# Designing an antibody Fv against chorismate mutase

This site on a bacterial chorismate mutase poses a problem of mixed chemistry. Its helices present leucines among arginines and polar amides, while a glycine-rich loop offers mostly backbone. A binder has to cover nonpolar surface while compensating any polar groups it strips of water.

Target: MDITDWRNKINEIDQQIVELLNQRARCSMEILKIKNNRGYSIHDPKREQEILRAITRNNGGPLGNQAILRIYQTVIEECRNLQQGKNV

Starting design: VH: QVQLVQSGGEVKKPGASVKVSCKASGYTFTDHYMSWVRQAPGQGLEWMGWIDPKSGEKNYEQKFQGRVTMTTDTSTGTAYMELRSLTSDDTAVYYCARGINDGGSNELVLAMDVWGQGTTVTVSS VL: DIQLTQSPDSLAVSLGERATINCKSSQSLLDSKDNLNGVAWYQQKPGQPPKLLIYWWVAQHSGVPDRFSGSGSGTDFTLTISSLQAEDVAVYYCQQYRTSTLTFGGGTKVDIK

Predicted starting complex, target first:
């Protein structure tokens, strides 16, 4: 495979990543509906750390745990911002 | 298989020096920091310093400044720690320990994932 | 220098029960640039070198059983053993690497009650 072939594979993967991120965001919005019905707080630091632990445990590389933690904290933050109306 | 093998135990008199070696194998020596940590009998862990074998950059704990020298020989993959002006308070097990290279990135981490077996240094008159 | 205070100094826990070890730092271990806490946890058994359990405050090192977990933020960190096994009898140390000058906590001895 040449550079063009690898870039085409990356483009295909990027489309999947964006779709999965938006699926995750939609799940976050459904959780918001449940929390509003029950009066629960949006921010749940304990749950967020459980997510980070699980992600690093399941990380087979080549991205290291430091990189995965940086990326996934941003994912969590942006989904939380969406729940709070900060991205609208 | 990643391994750190240290030189044998030593008995020293006060005022002498000791130089402990740590032979690394099974990994790219210059891709990881190397730390030295000691443990006096019945006591906790005490960090002494680290060295970056790639750049030669080093950082020593303040109490060892002026008494410790850490070096590496990249051609053999060996780290060295020399402690001078020994007193009985320097009686301890001395460990070399490599820092994590957090996979796929060039980010070096000072948490220590592989440790040598330890070298016992006894300082007595 | 960043001081780390572990508590308790020792604890005894029944087999299968939860053990909780605390590590408190004199200053924040959070790097605001990337929101990572530079904290590691080690296990040491008599006559052996330390063994890494956790780094980046939550990340399990390869081969570490799932019963070991790290948590916390800022100045307060916890190592939890969810169901103590006989082989978990050891001394546990926290370590910070928020700065290039590393420090260890004083250690916590874990025994079976």
């Amino acid at each position: 495979m040449d550079i063009t072939d690898w870039r085409n594979k990356i483009n295909e993967i990027d489309q999947q990543i964006v779709e999965l991120l938006n699926q995750r965001a939609r799940c976050s919005m459904e959780i918001l509906k449940i929390k509003n019905n029950r009066g629960y707080s949006i921010h749940d630091p304990k749950r967020e750390q459980e997510i980070l632990r699980a992600i690093t445990r399941n990380n087979g590389g080549p991205l290291g745990n430091q990189a995965i933690l940086r990326i996934y904290q941003t994912v969590i933050e942006e989904c939380r911002n969406l729940q709070q109306g900060k991205n609208v | 298989q990643v391994q750190l093998v240290q030189s044998g135990g030593e008995v020293k008199k006060p005022g002498a020096s000791v130089k402990v070696s740590c032979k690394a194998s099974g990994y790219t020596f210059t891709d990881h920091y190397m730390s030295w940590v000691r443990q006096a009998p019945g006591q906790g862990l005490e960090w002494m310093g680290w060295i970056d074998p790639k750049s030669g950059e080093k950082n020593y704990e303040q109490k060892f400044q002026g008494r410790v020298t850490m070096t590496t020989d990249t051609s053999t993959g060996t780290a060295y720690m020399e402690l001078r002006s020994l007193t009985s308070d320097d009686t301890a097990v001395y460990y070399c320990a490599r820092g994590i290279n957090d996979g796929g990135s060039n980010e070096l981490v000072l948490a220590m994932d592989v440790w040598g077996q330890g070298t016992t240094v006894t300082v007595s008159s | 220098d960043i001081q780390l205070t572990q508590s308790p100094d020792s604890l005894a826990v029944s087999l299968g029960e939860r053990a909780t070890i605390n590590c408190k730092s004199s200053q924040s271990l959070l790097d605001s640039k990337d929101n990572l806490n530079g904290v590691a946890w080690y296990q040491q058994k008599p006559g052996q070198p330390p063994k890494l359990l956790i780094y980046w405050w939550v990340a399990q090192h390869s081969g570490v059983p799932d019963r070991f977990s790290g948590s916390g933020s800022g100045t307060d960190f916890t190592l939890t053993i969810s169901s103590l096994q006989a082989e978990d009898v050891a001394v546990y140390y926290c370590q910070q690497y928020r700065t290039s000058t590393l420090t260890f906590g004083g250690g916590t001895k874990v025994d079976i009650k």

All structures and effects described here come from computation, not from experiment. Binder residues carry VH or VL, and all others belong to the target. Numbering is sequential along each chain. Each trial is compared with the baseline, the best design up to that point.

## Trial 1: VL H61A

Q: VL H61, in CDR-L2, has no lasting contact with the target. With alanine there, is predicted binding increased, decreased or unchanged?

A: Essentially unchanged, and the baseline stays. Alanine also finds no steady partner, which suggests that this side chain contributes little to the interface.

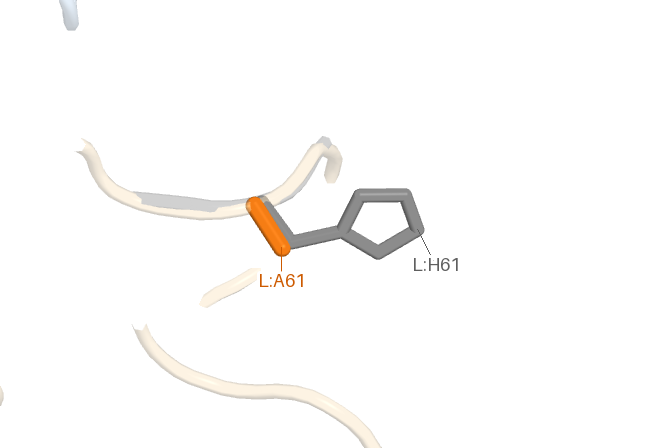
VL H61A is shown with the old side chain gray and the new one orange; target residues, blue in close-ups, are too distant to appear here. Here and below, any dashes link polar atoms that lie close in one sampled model; the text follows the consensus of the predictions, so the two can differ.

## Trial 2: VH G104E + VL Y55L

Q: VH G104, in CDR-H3, grazes target P62, while framework residue VL Y55 rests against target N65 and hydrogen-bonds to it. Is the predicted effect of these swaps on affinity positive, negative or null?

A: Strongly negative, and no reliable complex emerges. Leucine cannot supply the tyrosine's hydrogen bond, and glutamate adds bulk and charge to a flexible spot. Either could be responsible.

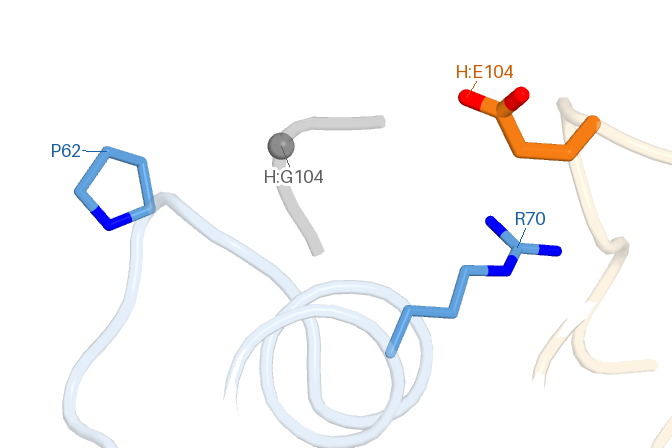
VH G104E is overlaid on the earlier design's pose, beside target P62 and R70.

## Trial 3: VL L36V

Q: VL L36, in CDR-L1, lies against target Q66 and L69. Does shortening it to valine compromise modelled binding?

A: No, it stays about intact, though the swap is not kept. Valine reaches the same residues, so a smaller hydrophobic group seems sufficient. Changes elsewhere may cancel out: VL D34 gains a hydrogen bond to target Q66, for example, while VH E107 loses its salt bridge to target R70.

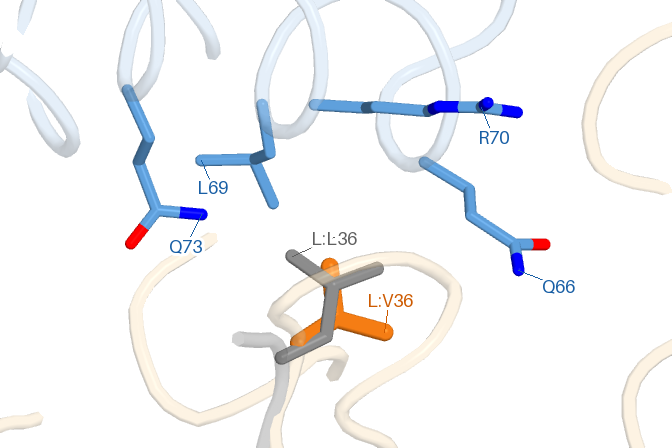
VL L36V appears with target Q66, L69, R70 and Q73.

## Trial 4: VL A59S

Q: VL A59, in CDR-L2, nestles against target T56 and N65. Is serine likely to harm predicted binding?

A: Yes, severely, and the binder can no longer be placed with confidence. Serine adds only a hydroxyl, but burying one without a hydrogen-bond partner is costly, which may be the trouble here.

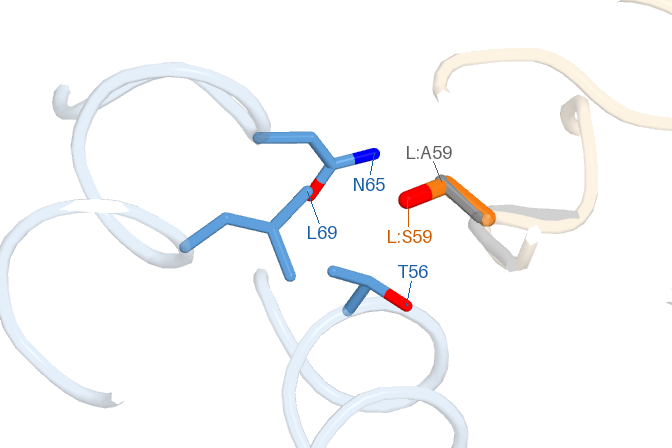
VL A59S is superimposed on the earlier pose, near target T56, N65 and L69.

## Trial 5: VH E107I + VL D34G

Q: VH E107 in CDR-H3 and VL D34 in CDR-L1 both form salt bridges with target R70. When both acids are replaced, does computed binding drop?

A: No, it holds roughly steady, and the baseline stands. VH I107 leans on target Q66, while VL G34 has no stable contact. VL D31 now pairs with target R70, perhaps making up for the lost acids, although the positive VL K33 also comes close to that arginine.

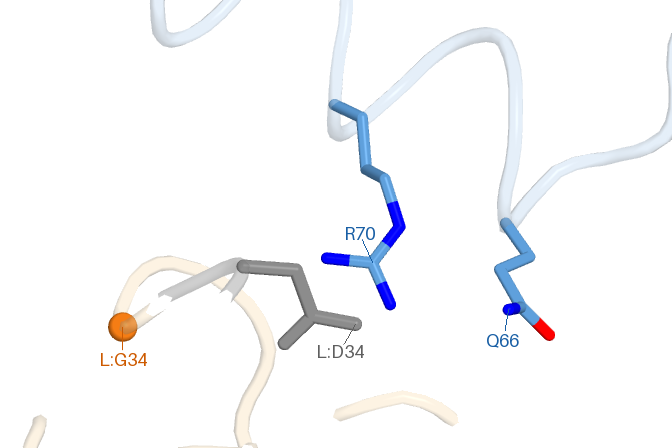
VL D34G is drawn with target Q66 and R70.

## Trial 6: VL Q60P

Q: VL Q60, in CDR-L2, only brushes target R53, T56 and R57. Does proline weaken or strengthen predicted binding?

A: It strengthens it, and VL Q60P joins the baseline. The ring sits against target R57. Proline probably offers a compact surface to the arginine's long side chain, and it may also steady the binder's backbone.

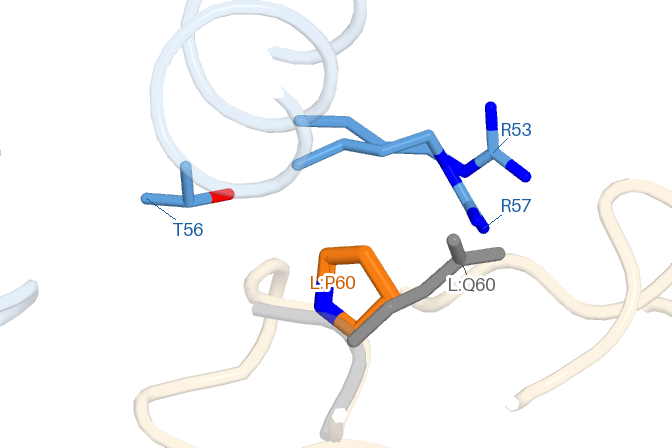
VL Q60P is shown beside target R53, T56 and R57.

## Trial 7: VL N35E + VL Y55F

Q: VL N35, in CDR-L1, makes a backbone hydrogen bond to target Q73, and VL Y55 hydrogen-bonds to target N65. After these swaps, is expected binding increased, decreased or unchanged?

A: Greatly decreased, with no trustworthy arrangement to inspect. Phenylalanine lacks the tyrosine's hydroxyl, and glutamate adds charge to a loop that already carries acids. The trial cannot separate these possible causes.

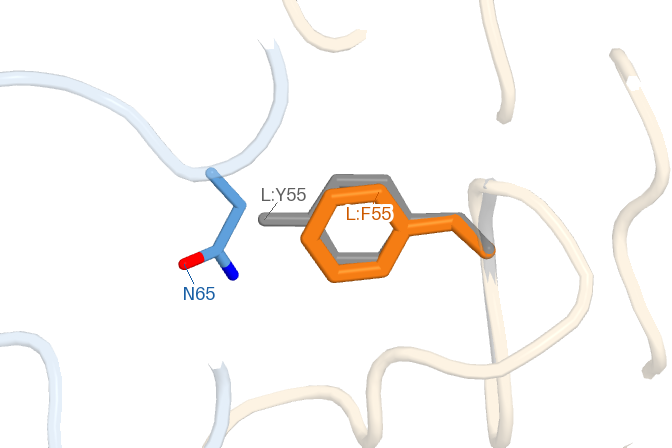
VL Y55F is placed on the earlier pose, next to target N65.

## Trial 8: VL N35M + VL V58P

Q: VL N35 bonds through its backbone to target Q73, while VL V58, in CDR-L2, touches target Q49 and L52. Is this pair's effect on modelled affinity positive, negative or null?

A: Sharply negative, leaving the binding geometry uncertain. Another proline so near VL P60 could distort CDR-L2, though the methionine may share the blame.

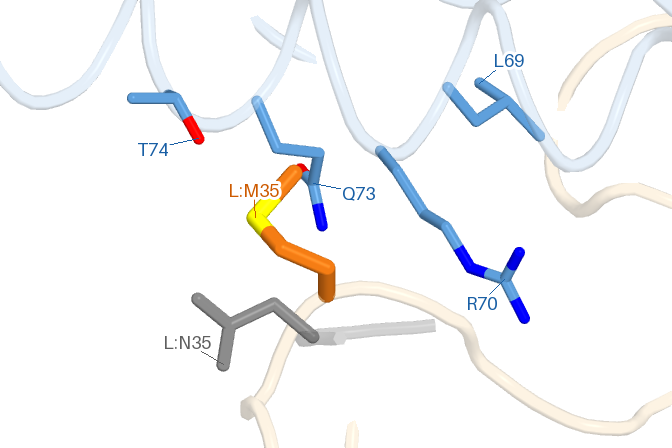
VL N35M is overlaid on the earlier pose, with target L69, R70, Q73 and T74.

## Trial 9: VL P60S

Q: VL P60 rests against target R57. Does a swap to serine compromise predicted binding?

A: Yes, badly, and no convincing complex is found. Serine is more flexible than proline and offers less carbon surface than either proline or the original glutamine, which may explain the loss.

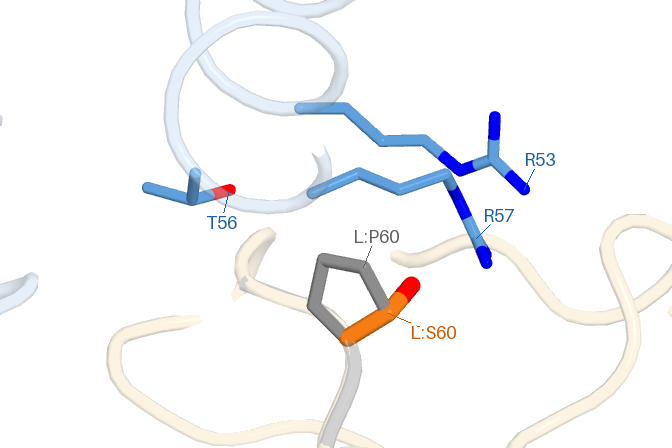
VL P60S is mapped onto the earlier pose, near target R53, T56 and R57.

## Trial 10: VL Y55F + VL W56Q

Q: VL Y55 hydrogen-bonds to target N65, and VL W56, in CDR-L2, covers target Q66 and L69. Are these swaps expected to harm binding?

A: Yes, they are predicted to be harmful. VL F55 touches target N65 without bonding to it. VL Q56 hydrogen-bonds to target Q66 but misses L69, and VL V58 slips off target L52. Poorer coverage of the leucines is a plausible cost. The complex survives, so VL Y55F does not always abolish it.

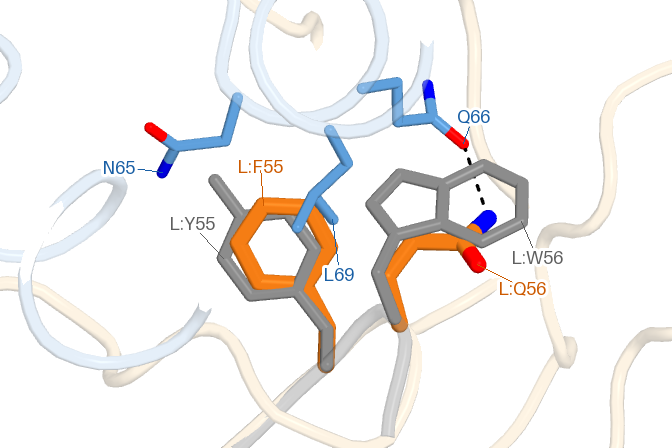
VL W56Q and VL Y55F appear with target N65, Q66 and L69.

## Trial 11: VH E107N + VL W56F

Q: VH E107 forms a salt bridge with target R70, and VL W56 lies across target Q66 and L69. Does computed binding drop in this variant?

A: Yes, it drops. VH N107 only skims target Q66 and R70, VL F56 keeps the tryptophan's partners, and VL D34 gains a hydrogen bond to target Q66. The smaller ring is a reasonable suspect, since trials 3 and 5 tolerate losing the salt bridge, but neither swap is tested alone.

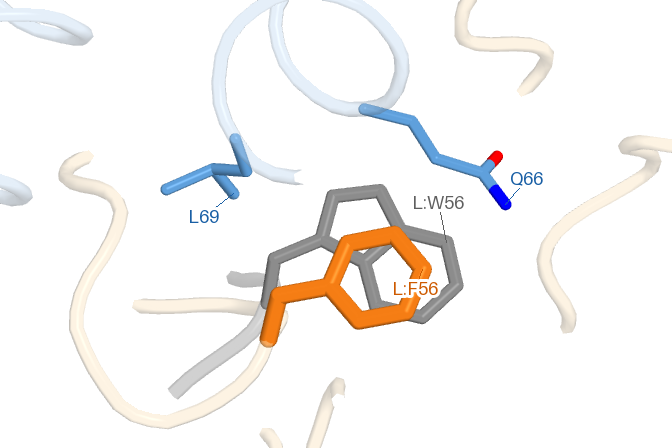
VL W56F is drawn beside target Q66 and L69.

## Trial 12: VL A59Q

Q: In this baseline, VL A59 touches target T56. Does glutamine weaken or strengthen modelled binding?

A: It weakens it greatly, and the binder has no dependable placement. Together with the serine result, this suggests a tight space that accepts a methyl group but resists larger, polar side chains.

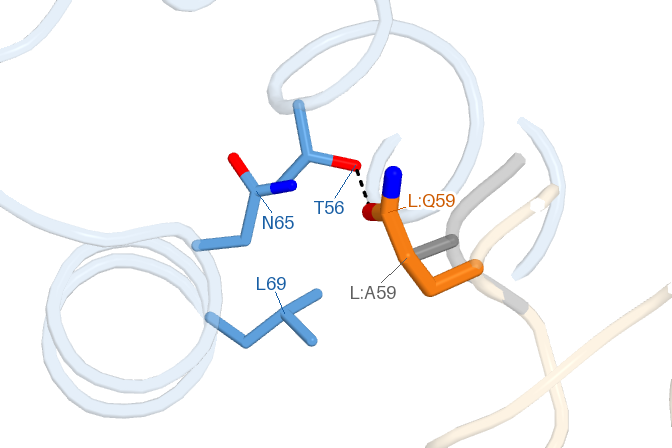
VL A59Q is superimposed on the earlier pose, with target T56, N65 and L69.

## Trial 13: VH D102T

Q: VH D102, in CDR-H3, sits against target G64, N65 and Q66 and hydrogen-bonds to the backbone of N65 and Q66. With threonine, is predicted binding increased, decreased or unchanged?

A: Decreased. Threonine holds no steady contact, and some VL contacts rearrange. Target N65 and Q66 begin a helix, where free backbone NH groups welcome a carboxylate. Aspartate probably caps that helix end in a way neutral, branched threonine cannot.

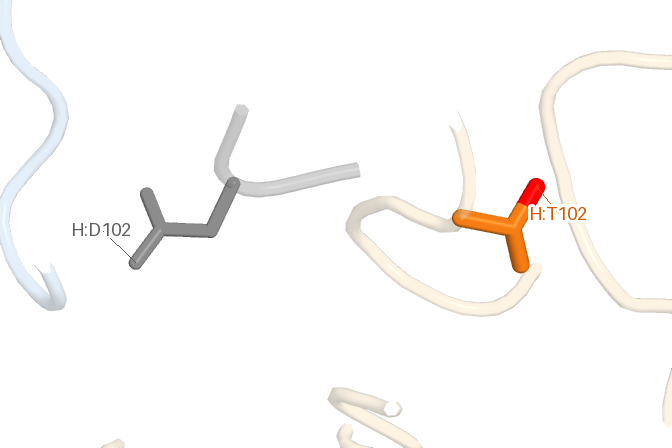
VH D102T is shown with the old binder laid onto the new pose and no target residue near enough to draw.

## Trial 14: VH G103H + VL V58L

Q: VH G103, in CDR-H3, has no consistent partner, while VL V58 meets target Q49 and L52. Is the expected effect of these swaps on affinity positive, negative or null?

A: Positive, and both enter the baseline. VH H103 lies along target N59, G60 and G61 and hydrogen-bonds to the N59 backbone. VL L58 keeps the valine's partners and also reaches target L69.

Nearby, VH E107 trades its salt bridge for hydrogen bonds to the backbone of target Q66 and A67. VH D102 loses its bond to target Q66, and VL W57 leaves target L52. Broader coverage of the loop and helices likely helps, but neither swap can claim the gain alone.

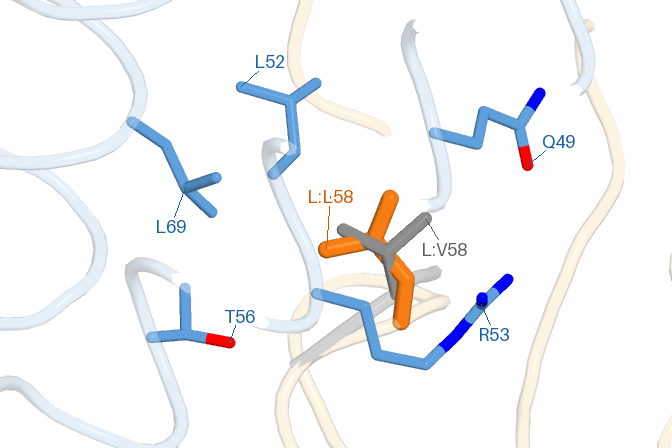
VL V58L appears among target Q49, L52, R53, T56 and L69.

## Trial 15: VH H103Y + VL L58N

Q: VH H103 engages the target loop from N59 to G61, and VL L58 contacts target Q49, L52 and L69. Do these swaps compromise computed binding?

A: Yes, severely, and no credible binding mode remains. Asparagine would put a polar amide against leucines, while tyrosine may be too large to reproduce the histidine's hydrogen bond. Either or both could matter.

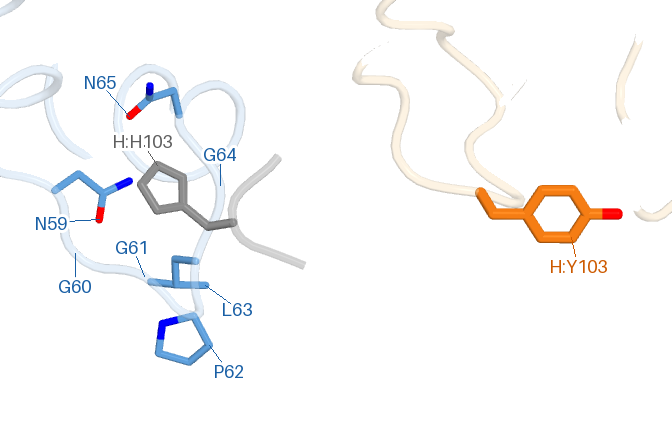
VH H103Y is overlaid on the earlier pose, alongside target N59 through N65.

## Trial 16: VL P60S

Q: VL P60 still touches target R57, in a baseline that now includes VH H103 and VL L58. Is serine likely to harm predicted binding here?

A: Yes, though less drastically than in trial 9. Serine hydrogen-bonds to target R57, while VH H103 loses its close fit against target N59. The new bond apparently cannot replace the proline's shape or stiffness. The swaps from trial 14 may be what holds the complex together.

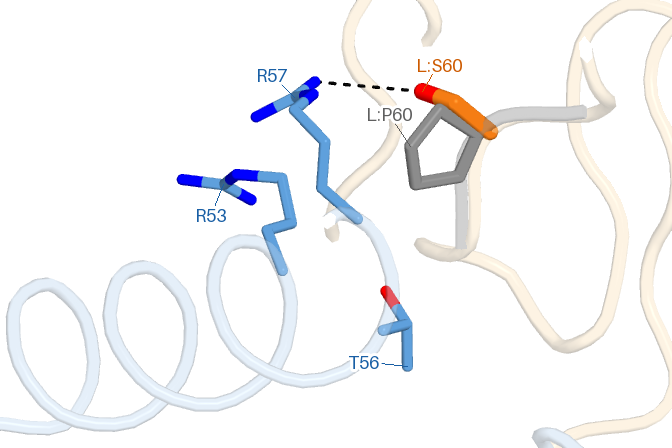
VL P60S is shown with target R53, T56 and R57.

## Trial 17: VH H103F + VL N35Y

Q: VH H103 lines the target loop and bonds to the N59 backbone, while the backbone of VL N35 bonds to target Q73. Do these swaps weaken or strengthen modelled binding?

A: They weaken it. VH F103 contacts target G60, G61, P62 and G64 but cannot make the histidine's hydrogen bond. VL Y35 keeps its backbone bond, whereas VL D34 loses its bonds to target Q66 and Q73. The missing polar contacts probably matter, though each swap's share is unknown.

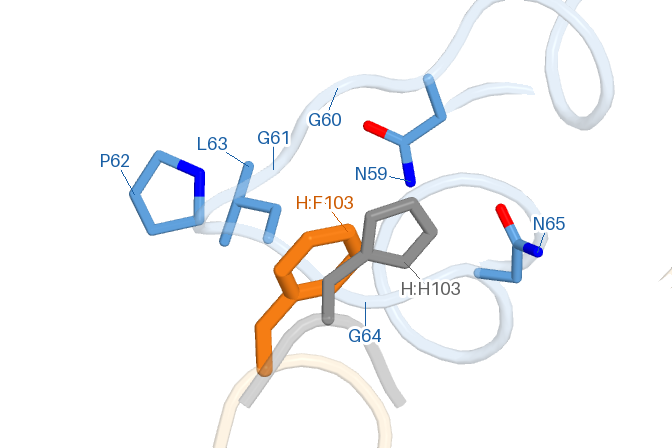
VH H103F is drawn beside target N59 through N65.

## The overall best design

The best design comes from trial 14 and carries VH G103H + VL V58L + VL Q60P. It is predicted to bind far better than the starting design, with moderate confidence in the modelled interface.

Final design: VH: QVQLVQSGGEVKKPGASVKVSCKASGYTFTDHYMSWVRQAPGQGLEWMGWIDPKSGEKNYEQKFQGRVTMTTDTSTGTAYMELRSLTSDDTAVYYCARGINDHGSNELVLAMDVWGQGTTVTVSS VL: DIQLTQSPDSLAVSLGERATINCKSSQSLLDSKDNLNGVAWYQQKPGQPPKLLIYWWLAPHSGVPDRFSGSGSGTDFTLTISSLQAEDVAVYYCQQYRTSTLTFGGGTKVDIK

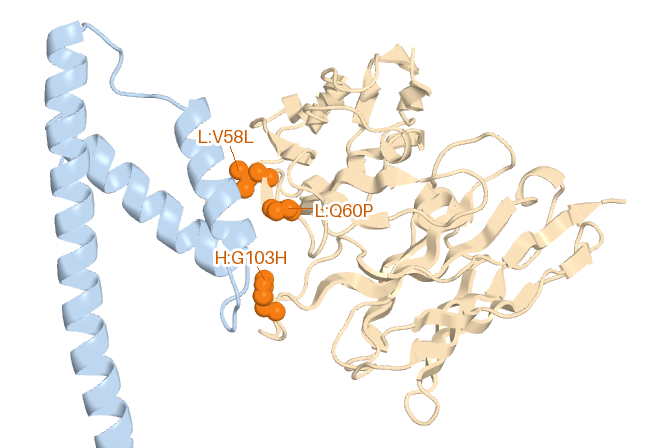
The whole final complex shows the target in pale blue and the binder in pale orange, with side chains that differ from the start as orange spheres.

## What this target wants from a binder

Along the target helices, the predictions favor nonpolar side chains of well-matched size. These are tryptophan at VL 56 over target Q66 and L69, leucine at VL 58 spanning target L52 and L69, alanine at VL 59 against target T56, and proline at VL 60 beside target R57. The alanine and proline have the clearest support because single swaps test them.

At the target loop and the following helix start, the predictions favor hydrogen-bond partners. Aspartate at VH 102 and histidine at VH 103 bond to target backbone, and tyrosine at VL 55 bonds to target N65. Of these, only the aspartate is tested alone.

There appears to be more freedom at VL 61 and VL 36, at least in the starting design, and the original salt bridges to target R70 seem replaceable. The predictions argue against larger polar groups at VL 59, serine at VL 60 and threonine at VH 102. With less certainty, since the swaps come in pairs, they also disfavor replacing VL Y55, shrinking VL W56, putting proline or asparagine at VL 58, and exchanging VH H103 for phenylalanine or tyrosine.